# Reading an antibody interface on translation initiation factor 2 subunit beta

The surface covered by this antibody Fv was a patch of helices and neighbouring loops on translation initiation factor 2 subunit beta from Fervidicoccus fontis. All structures and outcomes here were computed, so statements about binding are predictions that no experiment has checked.

Target: MENVDDNYFKNYQNLLERLYKKVPAPASSGERFEPPKLIAHQMGNQTVIRNFREVADKLRREPELLARYFLKGLATSGNYDRESGTLLLNSKLNVETLNNILNKFIESYVICPTCGRPDTVIIKKGKIWILKCEACGAEGPVKPF

Starting design: VH: QVQLVQSGAEVKKPGSSVKVSCKASGYTITDNLHHWVRQAPGQGLEWIGYISAFLEYAEYNQKFKDKATITADESTNTAYMELSSLRSEDTAVYYCARLNNTLDYWGQGTLVTVSS VL: DIQMTQSPSTLSASVGDRVTITCSASSSIDDVHWYQQKPGKAPKLLIYTTDNLASGVPARFSGSGSGTEFTLTISSLQPDDFATYYCHQDYLETTTFGQGTKVEVK

Predicted complex (target, then binder):
Amino acid sequence: MENVDDNYFKNYQNLLERLYKKVPAPASSGERFEPPKLIAHQMGNQTVIRNFREVADKLRREPELLARYFLKGLATSGNYDRESGTLLLNSKLNVETLNNILNKFIESYVICPTCGRPDTVIIKKGKIWILKCEACGAEGPVKPF
Amino acid sequence: QVQLVQSGAEVKKPGSSVKVSCKASGYTITDNLHHWVRQAPGQGLEWIGYISAFLEYAEYNQKFKDKATITADESTNTAYMELSSLRSEDTAVYYCARLNNTLDYWGQGTLVTVSS
Amino acid sequence: DIQMTQSPSTLSASVGDRVTITCSASSSIDDVHWYQQKPGKAPKLLIYTTDNLASGVPARFSGSGSGTEFTLTISSLQPDDFATYYCHQDYLETTTFGQGTKVEVK
Repeated sequence: MENVDDNYFKNYQNLLERLYKKVPAPASSGERFEPPKLIAHQMGNQTVIRNFREVADKLRREPELLARYFLKGLATSGNYDRESGTLLLNSKLNVETLNNILNKFIESYVICPTCGRPDTVIIKKGKIWILKCEACGAEGPVKPF
Repeated sequence: QVQLVQSGAEVKKPGSSVKVSCKASGYTITDNLHHWVRQAPGQGLEWIGYISAFLEYAEYNQKFKDKATITADESTNTAYMELSSLRSEDTAVYYCARLNNTLDYWGQGTLVTVSS
Repeated sequence: DIQMTQSPSTLSASVGDRVTITCSASSSIDDVHWYQQKPGKAPKLLIYTTDNLASGVPARFSGSGSGTEFTLTISSLQPDDFATYYCHQDYLETTTFGQGTKVEVK
């Protein structure tokens, strides 16, 4: 029976070979994925998420895609500013709710349901979206938005 | 015309559960958040929670986290609230309401009576 | 959690009276909303965002306030206005209602 330590060692050697071939290594390979957290401030009837681009980049998603998820899901208007990397929401929301929604996105659109790794991409084929895992090669549909 | 139509009155025994429906018409239920509010006889309005049908995400008043489960079915354009472990103090009229800046449209209410 | 306290709890008035209902928040908030409820009916939106009349609401209703103190005013009470009134706040999506003010015939 193979154990986890043997598989880890073989994966480690594969990572070393990728480094010598100048292949981009996944962040935190072999470690548990730590979901990023949003930082938000309320300004009157609005909420400003200052680190929105940084969070989207950690998930390897376009910030505009992630912004659309929040705007549609909260039934609110807002604006993503590419220069500052901030998302403005025209609603008063606490940071706990924003991070709960972010975690919902991660589970639905980032985490591979087969291997549990976050090394995934969304492939859009017309109105059909496919989540493809770059770690294990699994593919599956995800709900478009 | 925007409208919310709730299921009919229910009489339940203590310890049982009930599921109240709230059917939206004139718009798609994923376009807005939907709130649930209750009113015990002779009492004021008490917020229970809301749902984003788009996200399949619900937020609850802490008082109701172990009592209420809020869900939605996009295919039938309907929101639901299930109450578990019913007690006599859960006797109330239960309302659903649409959030559009504020709670602009309300269902007609569903009386849930819990008695032995 | 922000608590909303209405004053008075019950108000006796005659047609033509000026009626003032106050809503106090336990900490500073930006806006309140006001609802009218008649027996056996769902609440009906009167005023949103402190001072904006909802569609179809008569001009005798008005709202004002800021910070922790908000007011609903009926300039000349009509027979249709005998009802219970609630203030409502949704600061940081935590939502609370005042306990209600019943306006009844004197």

The prefixes H: and L: mark the binder's heavy and light chains, numbered sequentially rather than by an antibody scheme; unprefixed residues belong to the target. Each mutant was made from, and compared with, the parent sequence, meaning the best design up to that point.

## The heavy-chain loops over G73 and L74

The first mutant was H:L33F+H:S52R+L:D30G. In CDR-H1, H:L33 had packed against L74, while in CDR-H2, H:S52 had hydrogen-bonded to the G73 backbone. L:D30, in CDR-L1, had formed a salt bridge with K92. The predicted effect was strongly negative, and the binder could not be placed reliably. Crowding at the helix and loss of a charge pair were both plausible causes, but could not be separated.

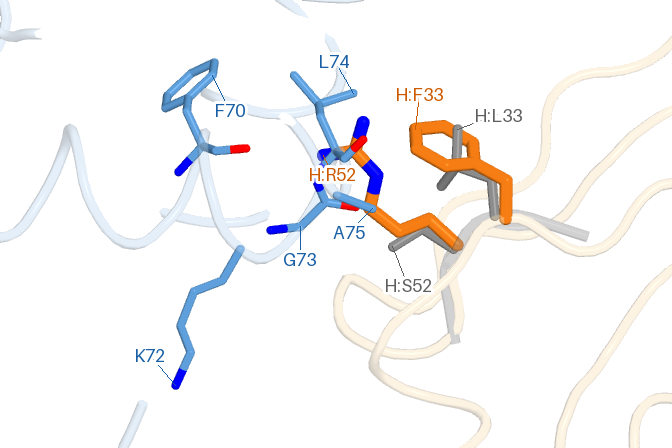
H:L33F and H:S52R near K72, G73, L74 and A75, overlaid on the earlier pose, with old side chains gray, new ones orange and target residues blue. Dashes in these pictures mark polar contacts in a single prediction; the text counts only contacts that most of the models share.

H:S52T+H:F54L+H:L55F altered the same serine and two CDR-H2 neighbours. H:F54 had rested on K72, G73 and F145, and H:L55 on Y69, G73 and I101. This too had a strongly negative predicted effect, leaving no trustworthy pose. The edits preserved polar or hydrophobic character, which suggested that shape also mattered here.

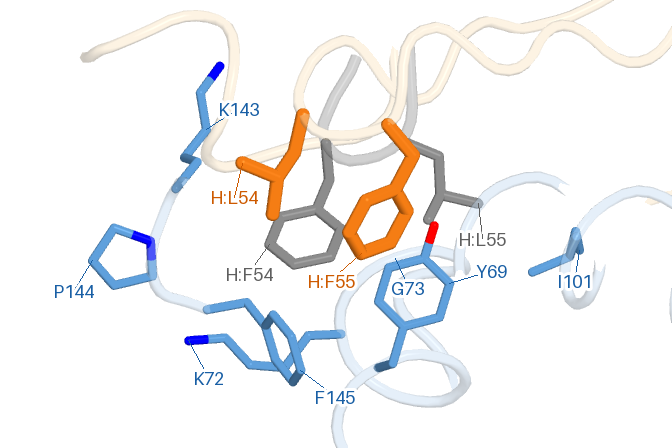
H:L55F and H:F54L beside Y69, K72, G73, I101 and F145.

## CDR-L3 and CDR-H2, from K92 to I101

L:E93N replaced a CDR-L3 glutamate that had packed on T97 and hydrogen-bonded to it. The predicted effect was plainly positive, and this mutant became the parent sequence. The asparagine hydrogen-bonded to N94, while H:E59 gained packing on T97. A shorter, neutral amide, able to both donate and accept hydrogen bonds, may have suited this polar loop and left T97 more accessible to the heavy chain.

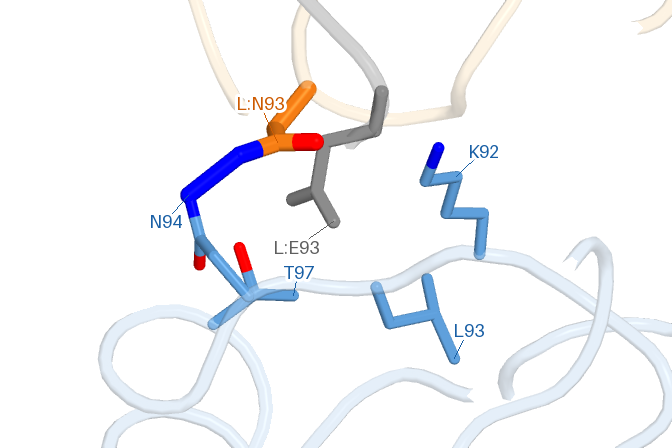
L:E93N with K92, L93, N94 and T97.

H:L55Y changed the leucine lying against Y69, G73 and I101. Its predicted effect was sharply negative. No dependable pose emerged, possibly because a rigid ring could not fit a space that accommodated leucine. The earlier phenylalanine at this position was consistent with that reading.

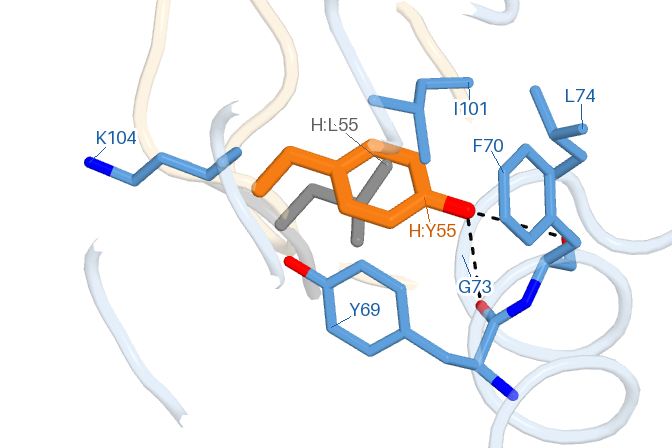
H:L55Y among Y69, G73, L74, I101 and K104.

In L:Y91N, the edited CDR-L3 tyrosine had packed against K92. The predicted effect was neutral, so the parent sequence stayed. Asparagine only grazed Q42 and K92, suggesting that the ring's contact with the lysine had contributed little.

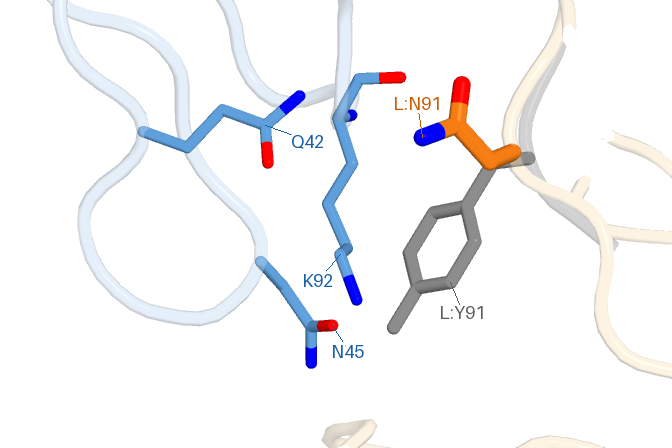
L:Y91N near Q42, N45 and K92.

H:S52F+H:Y57F+H:E59L edited three polar CDR-H2 residues. H:S52 had bonded to G73, H:Y57 had hydrogen-bonded to N100 and packed on N100 and I101, and H:E59 had packed on and hydrogen-bonded to T97. A large negative effect was predicted, with the binder's position left uncertain. None of the new side chains could make the old hydrogen bonds, and position 52 also became much bulkier, but no single cause was isolated.

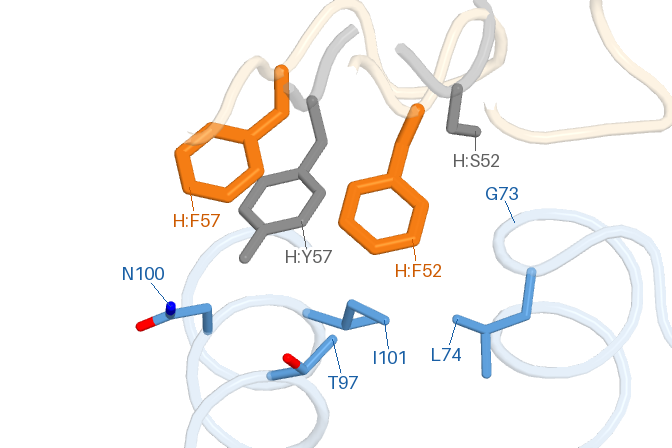
H:Y57F and H:S52F with G73, L74, T97, N100 and I101.

## The patch from K72 to A75

H:L33F was then tested alone, at the leucine that touched L74. The predicted effect was strongly negative, and no reliable complex was modelled. This edit was therefore sufficient for a predicted loss like that of the first mutant. Phenylalanine is hydrophobic like leucine, so its larger, flatter shape was the likely difficulty.

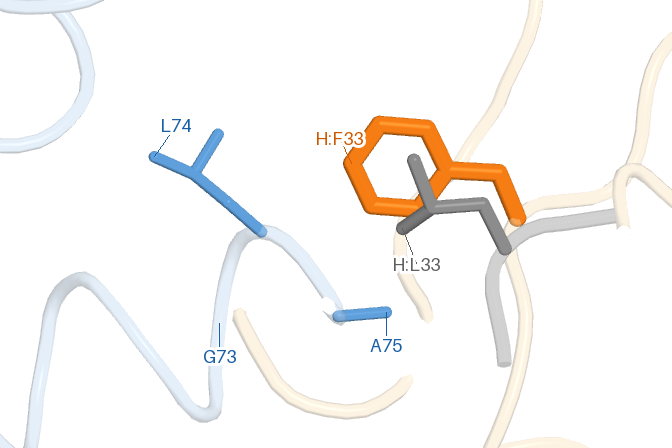
H:L33F beside G73, L74 and A75.

Next door, H:N32Y replaced an asparagine that had only brushed A75. Here the predicted effect was negligible, and the edit was not kept. Tyrosine's contact with A75 was just as faint, so this position probably lay at the rim, where extra bulk had little to engage.

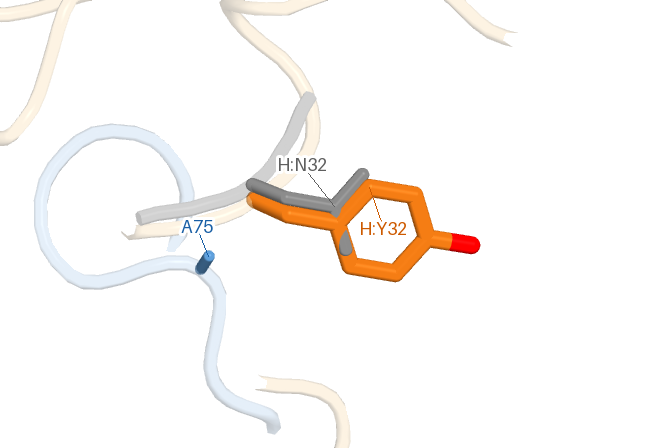
H:N32Y next to A75.

H:F54K exchanged the phenylalanine that covered K72, G73 and F145. For this mutant the predicted effect was heavily negative. Lysine still packed on K72 and G73 but lost F145. A broad aromatic face seemed necessary to span this patch, and placing a positive charge beside K72 may have added to the cost.

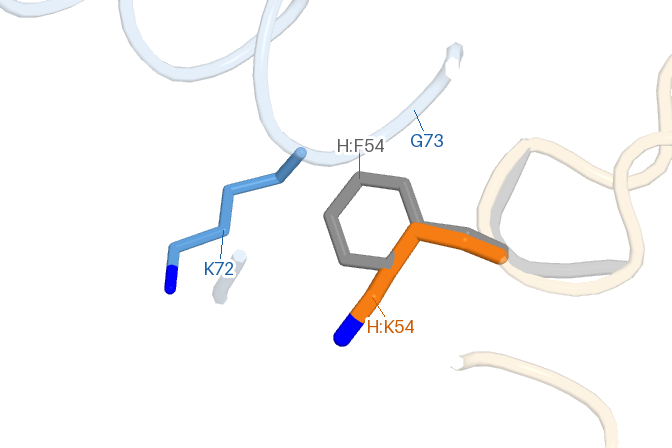
H:F54K with K72 and G73, the old binder overlaid on the new pose.

## The S91–N94 loop and the G73 backbone

L:L92Y changed a CDR-L3 leucine that, in the parent sequence, made only glancing contact with K92 and L93. The predicted effect was essentially neutral. Tyrosine packed on L93, but the contacts did not explain why this brought no gain. The parent sequence was retained.

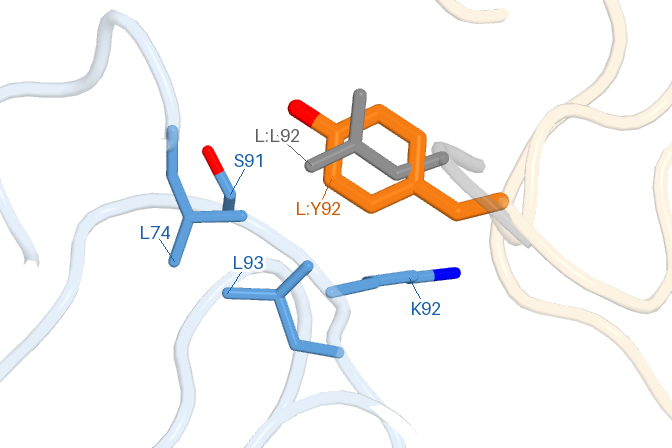
L:L92Y near L74, S91, K92 and L93.

H:S52N addressed the serine bonded to the G73 backbone, this time in isolation. The effect was predicted to be strongly negative, and no convincing pose remained. Asparagine can form hydrogen bonds too, but its amide is larger and reaches farther. Glycine lets a partner approach the backbone closely, so there was probably little spare room.

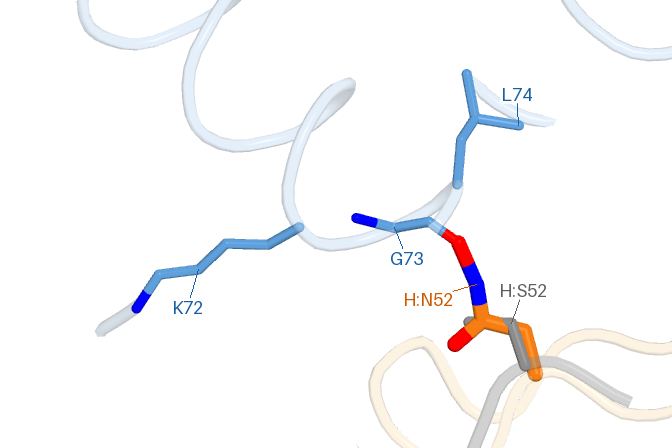
H:S52N beside K72, G73 and L74.

H:S52T made a single edit at that same hydrogen bond to G73. Again the predicted effect was strongly negative. Threonine hardly contacted G73, and the bond was gone although the hydroxyl remained. Its extra methyl group may have kept the hydroxyl from lining up. Every replacement tried here was larger than serine, consistent with a tight size limit.

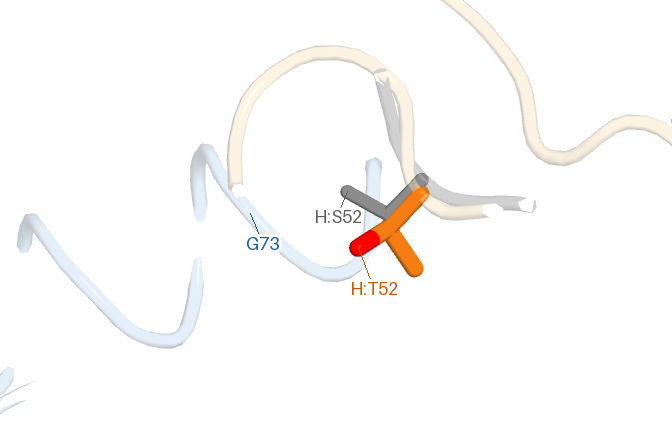
H:S52T next to G73.

## Contacts spanning both chains

H:D31Y+H:L33W+L:L92Q combined edits in CDR-H1 and CDR-L3. H:D31 had lightly touched A75, H:L33 had packed on L74, and L:L92 had skimmed K92 and L93. Together they had a strongly negative predicted effect and gave no credible pose. Tryptophan at position 33 was a reasonable suspect given the phenylalanine result, though the other edits could not be cleared.

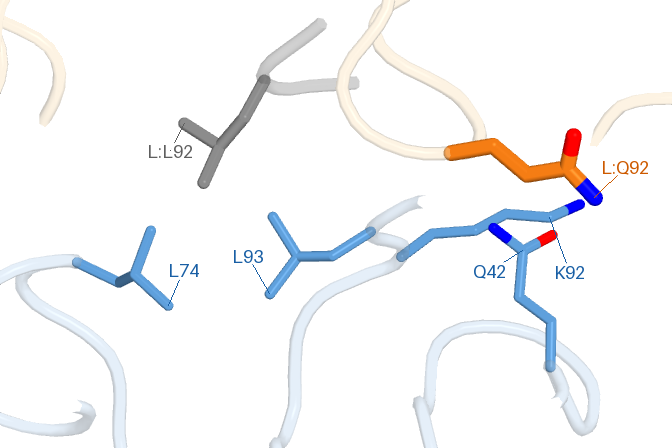
L:L92Q near Q42, L74, K92 and L93, overlaid on the earlier pose.

H:F54E+H:Y57S+L:N93L replaced the ring on K72, G73 and F145, the tyrosine on N100 and I101, and the asparagine bonded to N94. The predicted effect was markedly negative, and the binding orientation became uncertain. Losing aromatic packing and polar contacts together could account for this, with each edit's share unknown.

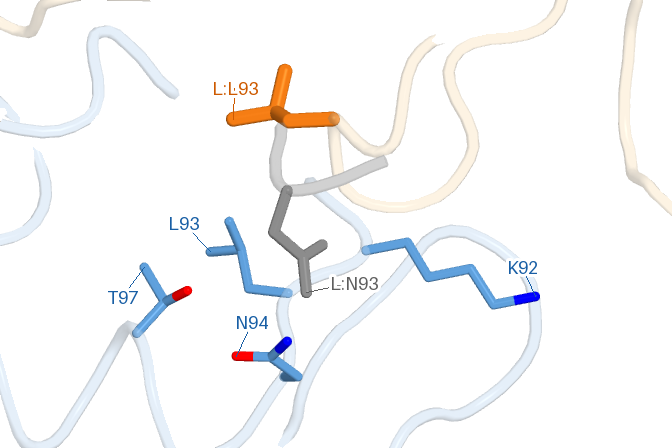
L:N93L with K92, L93, N94 and T97, overlaid on the earlier pose.

H:L33Y returned to the leucine packed against L74. A strongly negative effect was predicted, again without a reliable pose. Phenylalanine and tyrosine had now each disrupted the modelled complex alone, supporting the inference that this site lacked room for an aromatic ring.

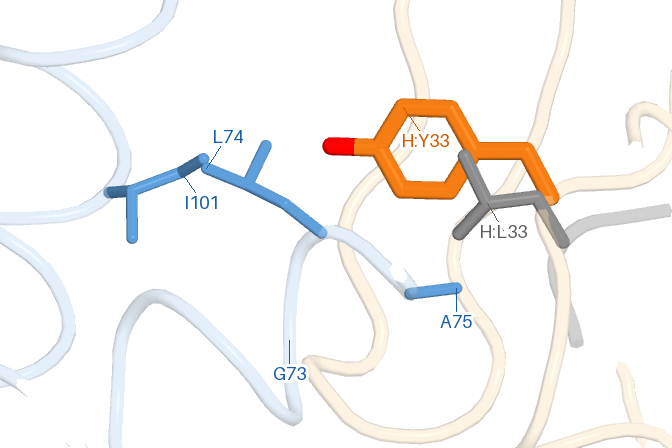
H:L33Y among G73, L74, A75 and I101.

H:E56D+L:D90F+L:Y91N edited CDR-H2 and CDR-L3. H:E56 had hydrogen-bonded to K104 through its backbone, L:D90 had made no consistent target contact, and L:Y91 had packed on K92. The predicted effect was plainly positive, and all three edits were carried forward.

H:D56 kept the backbone bond and added a salt bridge with K104, perhaps because the shorter side chain placed its carboxylate better. L:F90 still had no stable target contact, and L:N91 packed on K92. Elsewhere, H:F54 gained packing on Y69, H:Y57 on T97 and L:L92 on S91, while H:E59 lost its packing on T97. The salt bridge was an attractive explanation, but neither H:E56D nor L:D90F was tested alone, and L:Y91N alone had been neutral.

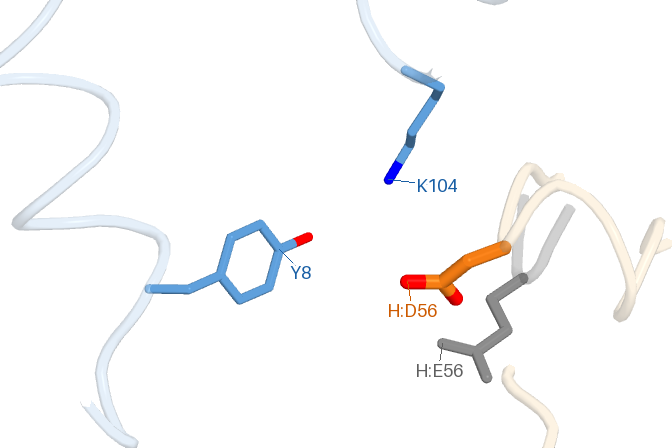
H:E56D with Y8 and K104.

## What this target wants

The best design overall carried H:E56D+L:D90F+L:Y91N+L:E93N. Relative to the start, the predicted effect was strongly positive, and the interface was modelled with confidence.

Final design: VH: QVQLVQSGAEVKKPGSSVKVSCKASGYTITDNLHHWVRQAPGQGLEWIGYISAFLDYAEYNQKFKDKATITADESTNTAYMELSSLRSEDTAVYYCARLNNTLDYWGQGTLVTVSS VL: DIQMTQSPSTLSASVGDRVTITCSASSSIDDVHWYQQKPGKAPKLLIYTTDNLASGVPARFSGSGSGTEFTLTISSLQPDDFATYYCHQFNLNTTTFGQGTKVEVK

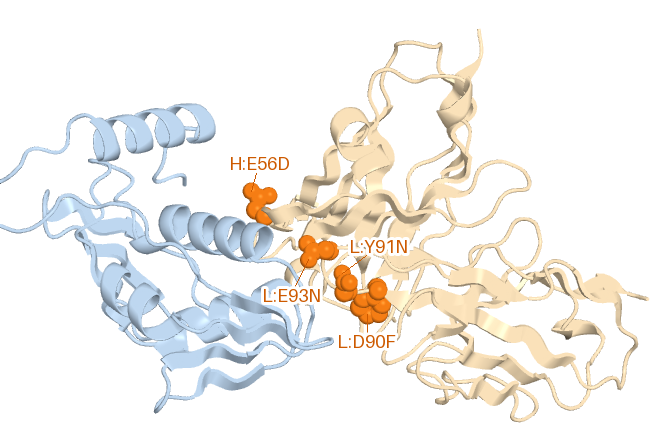
The whole final complex, with the target pale blue, the binder pale orange and side chains differing from the start as orange spheres.

The predictions favored a closely fitted heavy-chain core around G73 and L74: leucine at H:33 against L74, serine at H:52 bonded to the G73 backbone, phenylalanine at H:54 across Y69, K72, G73 and F145, and leucine at H:55 against Y69, G73, L74 and I101. H:Y57 extended the packing over T97, N100 and I101, though it was never edited alone.

Around that core, the predictions favored polar partners. The best supported was asparagine at L:93, which in the final model hydrogen-bonded to the N94 backbone and T97. The favored design also paired H:D56 with K104 and the framework residue H:E74 with K143, and hydrogen-bonded H:E59 to T97, L:D30 to N45 and the L:L92 backbone to that of K92. The individual value of these contacts remained untested.

Positions H:32, L:91 and L:92 tolerated the single edits tried, without predicted gain. The predictions argued against aromatic rings at H:33 or H:55, anything larger than serine at H:52, and giving up the ring at H:54.